Mutating a minibinder against FosA

The target was the glutathione transferase FosA from Actinomycetes. Its site combined helices, strands and loops, with nonpolar side chains lying among charged ones.

Target sequence: MPSLPGVDHIALTVVDVEKSSAFYATLLGIQPSSTMNDGAFLRKKFTLAGGLGLGLTEHQPSEGADPFNEQNPGLDHVGFSVAEISQLEQWASHLESMGVLHSGLVDASYGTVLSFKDPDGIALEFFTPSTPA

The starting design was a 91-residue minibinder: GSSGESVSIEEVMKLAVEVKKKPGDKELAEEFMRKTARLLEQLKLPGNIFSAELNLKKIRYLFRGQSNKSIAETLERNLNGIERYLKKQAQ

In silico complex, binder last:
């Protein structure tokens, strides 16, 4: 068996890469690490903790784009890992400072979730797993 | 959809208080969620450039499984944050 790989990057399709890039820059407190203009698309990439890439891609043309819908096969949501529940509260306050609607901290058996949406309605969450008993 | 009458943050905050007092009142909770959705259409916040109808669907999904009391408490907190955000943008 080959070694188990990690996830290197995820790319999200967005309607307006400049608008989305501004949102994620403010959300994450960082600037894009690279920009790509490849004729067929514009892309800005953020590098997250551990080196994982989060790409925002505006296709050209982006004709006929529908709002994001979790119920369509494909992406349901993106979860950002957060080590401590106290940090989730700090993220909730941060979302409020950005004027971003959020679910509040929601407890489940597997962890605590703070859900919100990006400018295209893409489902996002900050997530802290439960501590083992 | 467009509305002939605007909704204020103050009005929606008063509804949040009333929903917390009467969490079993389904009509009140529904009015609160509809007015919140209309308010978001008016405010042009990050990620809130949708019609009131779509905003209502997004709110219902975001708070799926939560009680009316929990929804009102959380939205009240959100609306306080939004008010602070808008004051900052006006400066």

The binder's third and fourth helices lay against the target loop running from Gly99 to Ser103. Helix 3 also reached the target's Pro67 and Glu70, and helix 4 its Glu89 and Glu96. All structures and outcomes here were computed from predictions of the interface, not measured. Each candidate was made from the best design so far, the incumbent, and its mutations were carried forward only if it took that place.

1. L62S changed a helix 3 leucine that rested on the target's Leu101, His102, Ser103 and Ser115. Introduced into this binder, it was a large setback for predicted binding. The candidate could not be placed reliably on FosA. Serine was probably too small and polar to fill the space that leucine had occupied.

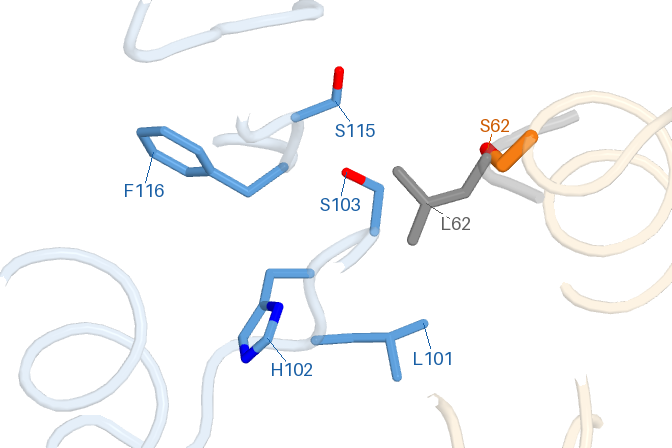
L62S beside target Leu101, His102, Ser103 and Ser115, with the old side chain gray, the new one orange and the target's residues blue. In every panel, a dashed line is a polar contact in that particular model; a bond that most other predictions lack is treated as absent in the text.

2. Y85F took the hydroxyl off a helix 4 tyrosine lying against the target's Met98 and Gly99. Binding was expected to rise, and this candidate became the incumbent. Phenylalanine kept the same partners, suggesting that the ring sufficed for this nonpolar patch, though the contacts did not explain the gain.

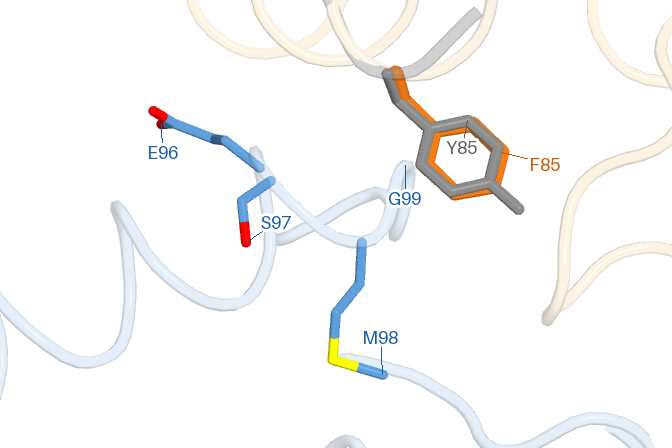
Y85F with target Glu96, Ser97, Met98 and Gly99.

3. L45N replaced a binder loop leucine that only grazed the target's Gly99. Incorporating it was predicted to reduce affinity sharply. No dependable bound arrangement emerged. So faint a contact could hardly account for that; perhaps a nonpolar side chain here helped hold the binder's own loop in shape.

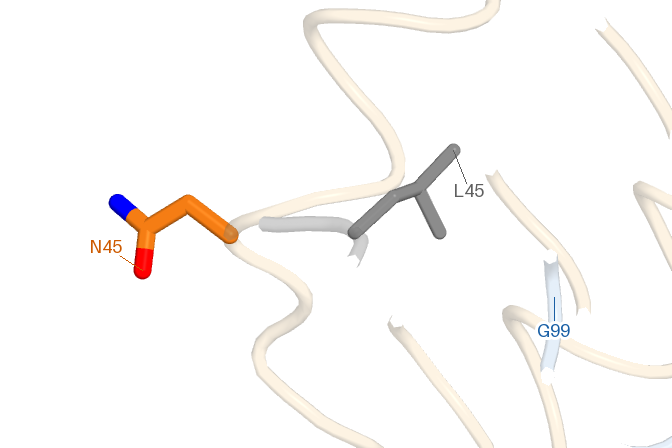
L45N near target Gly99, with the variant laid onto the earlier design's pose.

4. G47F put an aromatic ring on a binder loop position that had no steady contact with FosA. The target was predicted to find this a tighter partner, and it became the incumbent. Phe47 settled against the target's Ala22, Phe23, Met98, Val100 and Pro119, and covering that hydrophobic patch probably drove the gain. The binder also shifted, bringing its Lys58 onto target Lys117 and its Tyr61 onto target Lys117 and Ala123.

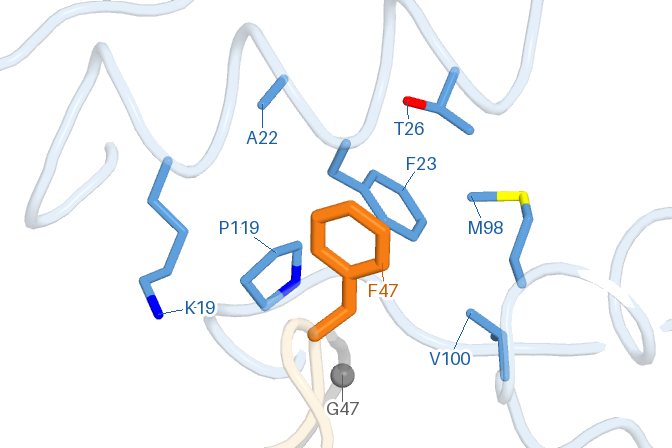
G47F among target Ala22, Phe23, Met98, Val100 and Pro119.

5. R77W replaced the helix 4 arginine that formed salt bridges with the target's Glu89 and Glu96. The mutation was a major setback for modelled binding. Tryptophan made a hydrogen bond to Glu96, but the salt bridges were gone. A neutral indole was presumably a poor substitute for a positive charge beside these carboxylates.

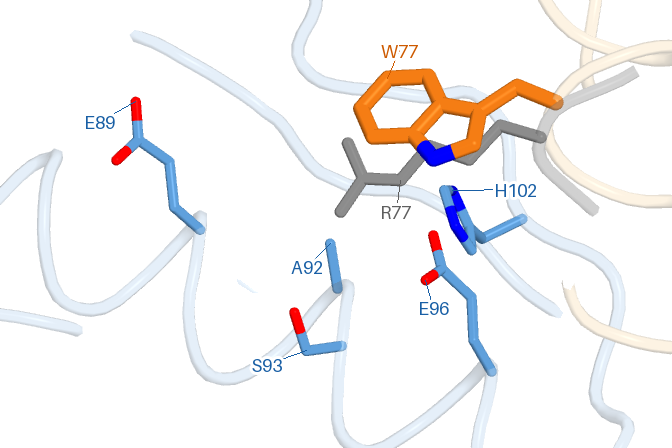
R77W facing target Glu89, Glu96 and His102.

6. L62H changed the binder leucine that now touched the target's Leu101, His102, Ser103, Ser115 and Phe116. Binding was expected to fall steeply. Histidine reached target Lys117 but left Leu101 and His102. Binder Tyr61 also came off target Lys117 and Ala123, and binder Gln66 lost its hydrogen bond to the target's Ser103 backbone. The flat, polar ring apparently seated helix 3 less well.

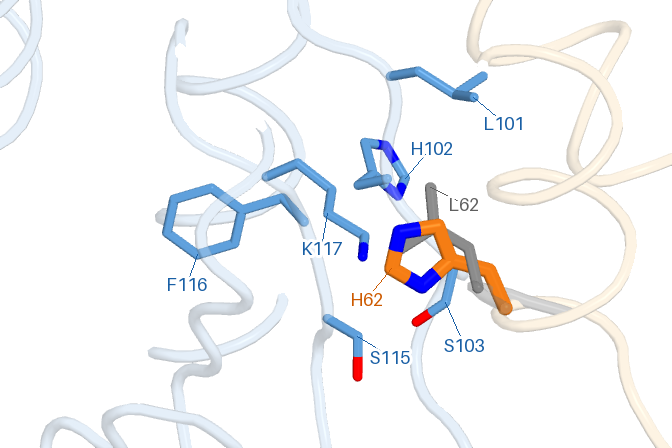
L62H with target Leu101 to Ser103 and Ser115 to Lys117.

7. F47G + E76Y removed the binder's ring from the patch around target Phe23 and replaced a helix 4 glutamate that had no lasting target contact. Together they were predicted to reduce affinity greatly. Gly47 merely brushed target Lys117, Asp118 and Pro119, Tyr76 found no steady partner, and the packing gained by binder Lys58 and Tyr61 in candidate 4 disappeared. That earlier result pointed to the missing phenylalanine, although E76Y could have contributed.

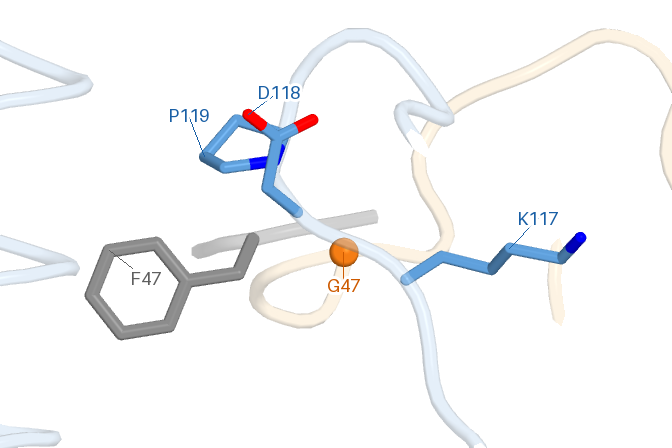
F47G near target Lys117, Asp118 and Pro119, with the old binder laid onto the new pose.

8. L40Y + I59W enlarged residues on binder helices 2 and 3, each just within reach of the target's Leu101. FosA was predicted to find this a much looser partner. Both rings packed against Leu101, but binder Leu62 lost its contact there, and binder Tyr61 left target Lys117 and Ala123. The added bulk may have displaced better packing, though neither mutation could be blamed alone.

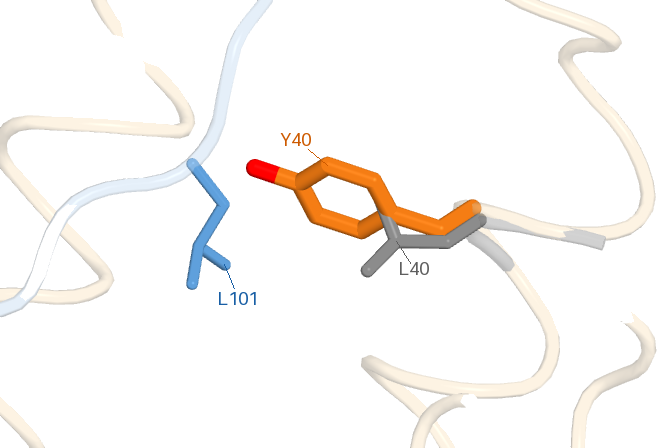
L40Y beside target Leu101.

9. T74L replaced a helix 4 threonine that lightly touched the target's His102, Ser103 and Gly104. It was a setback for computed binding. Leucine only skimmed Ser103 and Gly104, and binder Gln66 lost its hydrogen bond to the target backbone. A new salt bridge from binder Arg84 to target Glu96 did not compensate. A small, polar side chain may have fitted better beside this loop.

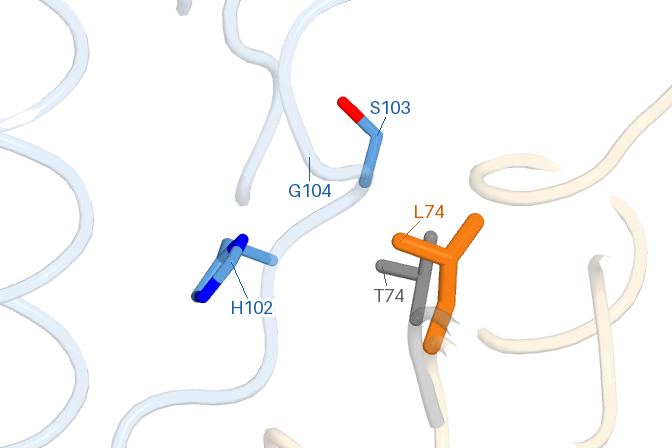
T74L alongside target His102, Ser103 and Gly104.

10. F63H exchanged a helix 3 phenylalanine that leaned on the target's Ser103. Binding was expected to fall a long way. Histidine hydrogen-bonded to the Ser103 backbone and touched target Val106, while binder Tyr61 lost its packing against target Glu70, Lys117 and Ala123. The new hydrogen bond seemed to come at the expense of the helix's overall fit.

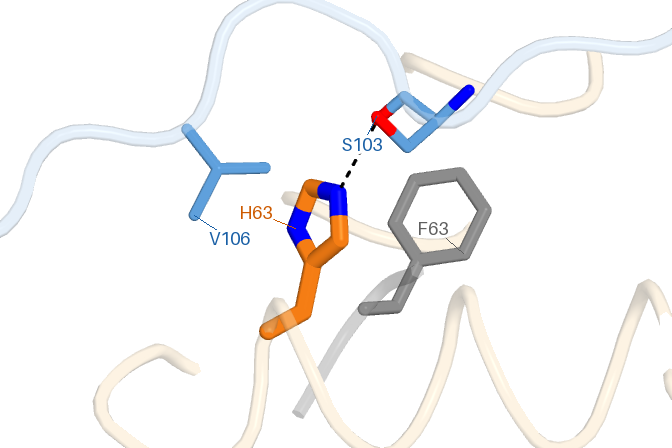
F63H near target Ser103 and Val106, with the old binder laid onto the new pose.

11. Y61S shortened the helix 3 tyrosine that lay across the target's Glu70, Lys117 and Ala123. Incorporating it left predicted affinity about the same, so the incumbent stayed. Serine hydrogen-bonded to Glu70 and Lys117, and binder Leu62 traded target His102 and Ser103 for Lys117. Polar bonds to these charged side chains plausibly made up for the lost packing.

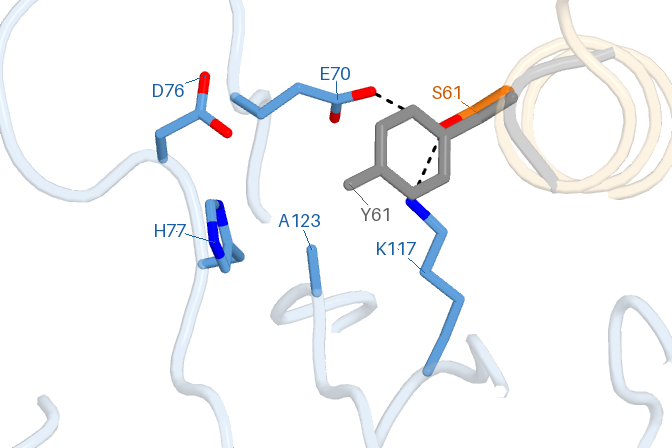
Y61S with target Glu70, Lys117 and Ala123.

12. L62F put a larger hydrophobic residue where the binder's leucine met target Leu101 to Ser103, Ser115 and Phe116. The result was a far looser partner in the prediction. Phenylalanine kept those neighbours and added target Lys117, but binder Lys58 and Tyr61 lost their packing on that lysine, and Tyr61 also left target Ala123. Taken with serine and histidine, this suggested that leucine's size and shape mattered as well as its hydrophobicity.

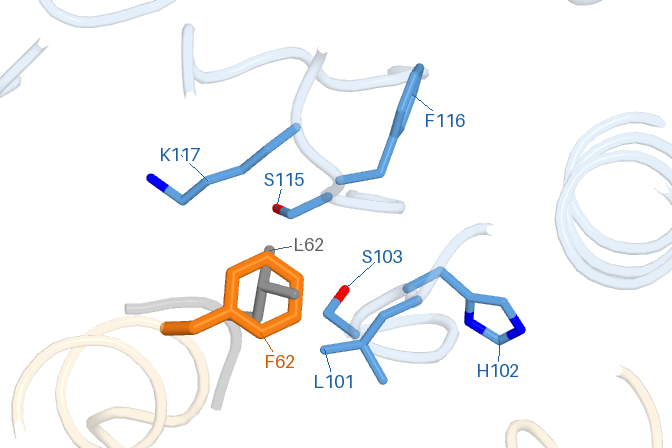
L62F among target Leu101 to Ser103 and Ser115 to Lys117.

13. Y61N substituted an amide for the binder ring resting on target Glu70, Lys117 and Ala123. It was a neutral change for predicted binding and was not kept. Like serine, asparagine hydrogen-bonded to Glu70 and Lys117, although binder Leu54 slipped off target Pro67. Polar bonding again appeared able to stand in for packing here.

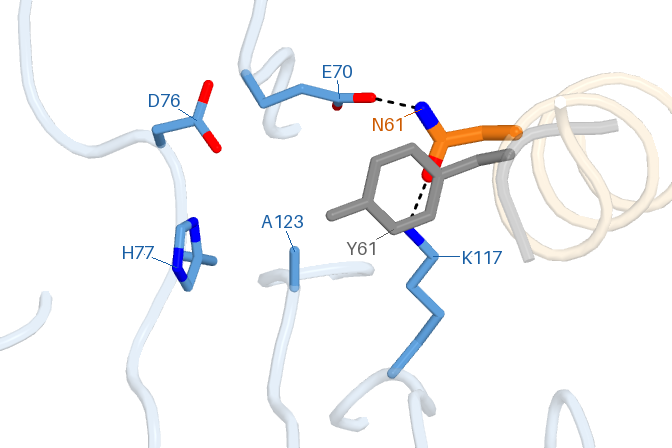
Y61N beside target Glu70, Lys117 and Ala123.

14. F85Y restored the hydroxyl to the helix 4 ring on target Met98 and Gly99. Binding was expected to hold, and the incumbent kept Phe85. Tyrosine had the same partners, while binder Arg84 gained a salt bridge to target Glu96. Phenylalanine's advantage in candidate 2 may therefore have depended on the surrounding interface, which had since shifted.

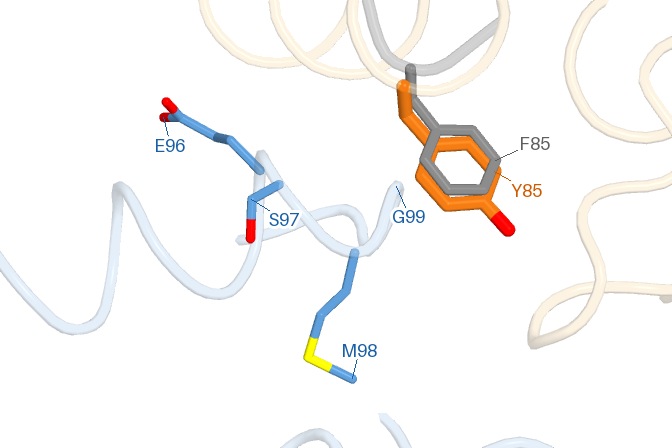
F85Y with target Glu96, Ser97, Met98 and Gly99.

15. I49N + K58Y changed a binder loop isoleucine that grazed target Lys19 and Pro119, and the helix 3 lysine lying against target Lys117. Incorporating both was predicted to boost affinity, and the candidate became the incumbent. Asn49 made no steady target contact, whereas Tyr58 packed against target Lys117 and Gly121. Replacing a repelling positive charge with a ring able to lie along the target lysine was a likely benefit, but neither mutation was tested alone.

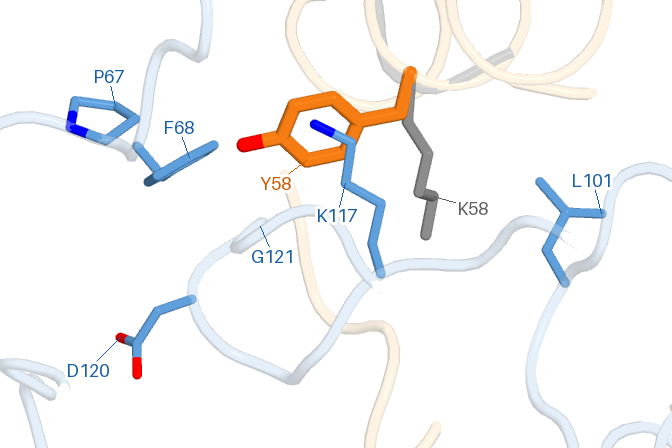
K58Y near target Phe68, Lys117, Asp120 and Gly121.

16. L45I + I59T altered a binder loop leucine and a helix 3 isoleucine, in glancing contact with target Gly99 and Leu101 respectively. FosA was predicted to find this an essentially unchanged partner, and the incumbent remained. Ile45 sat more firmly on Gly99, Thr59 still only brushed Leu101, and binder Phe47 lost contact with target Val100. Isoleucine may have preserved a nonpolar role at binder position 45 that asparagine could not fill.

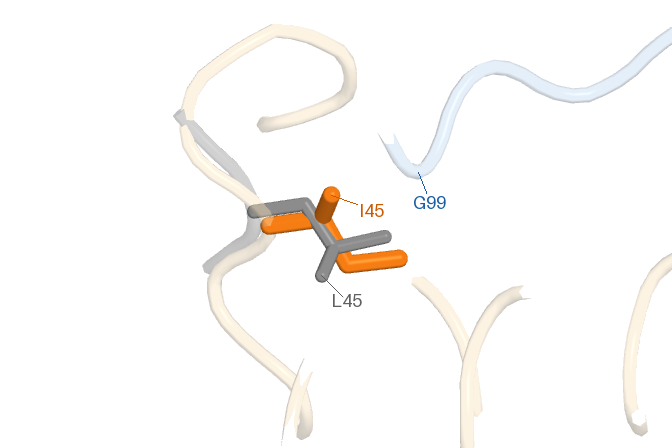
L45I beside target Gly99.

The best design overall was candidate 15, carrying G47F + I49N + K58Y + Y85F. Its predicted binding was far better than that of the starting design, and its interface was modelled with confidence.

Final sequence: GSSGESVSIEEVMKLAVEVKKKPGDKELAEEFMRKTARLLEQLKLPFNNFSAELNLKYIRYLFRGQSNKSIAETLERNLNGIERFLKKQAQ

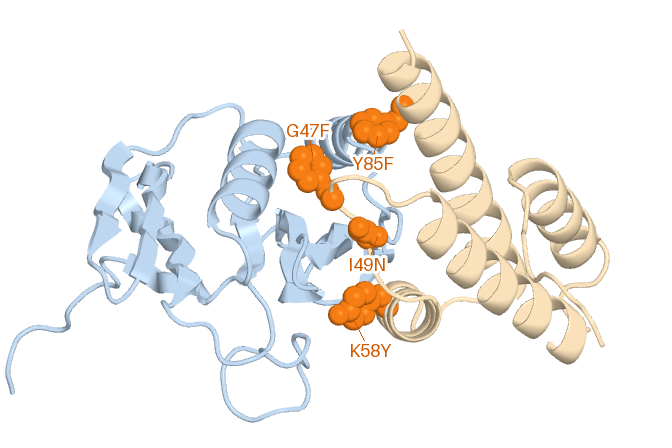
The final complex, with the target pale blue, the binder pale orange and the side chains that differ from the start as orange spheres.

The predictions favored a binder seated by helix 3, with Leu62 against the target's Leu101 to Ser103, Ser115 and Phe116, and Phe63 on target Ser103. They also favored a large hydrophobic side chain at binder position 47, covering the patch around target Phe23 and Met98, and a positive charge at binder position 77, facing target Glu89 and Glu96. Tyrosine at binder position 58 appeared to suit target Lys117, although it was only seen together with Asn49. Binder Gln66 and Asn78 supplied hydrogen bonds to the target loop's backbone, but neither was varied.

There was more freedom at binder position 61, which accepted tyrosine or a small hydrogen-bonding residue, and at 85, where either ring served once Phe47 was present. On the binder, the predictions argued against smaller, polar or aromatic replacements for Leu62, histidine at 63, tryptophan at 77, asparagine at 45, leucine at 74, and bulky rings at 40 and 59 together. A new local contact was often a poor trade when it came with lost packing elsewhere along helix 3.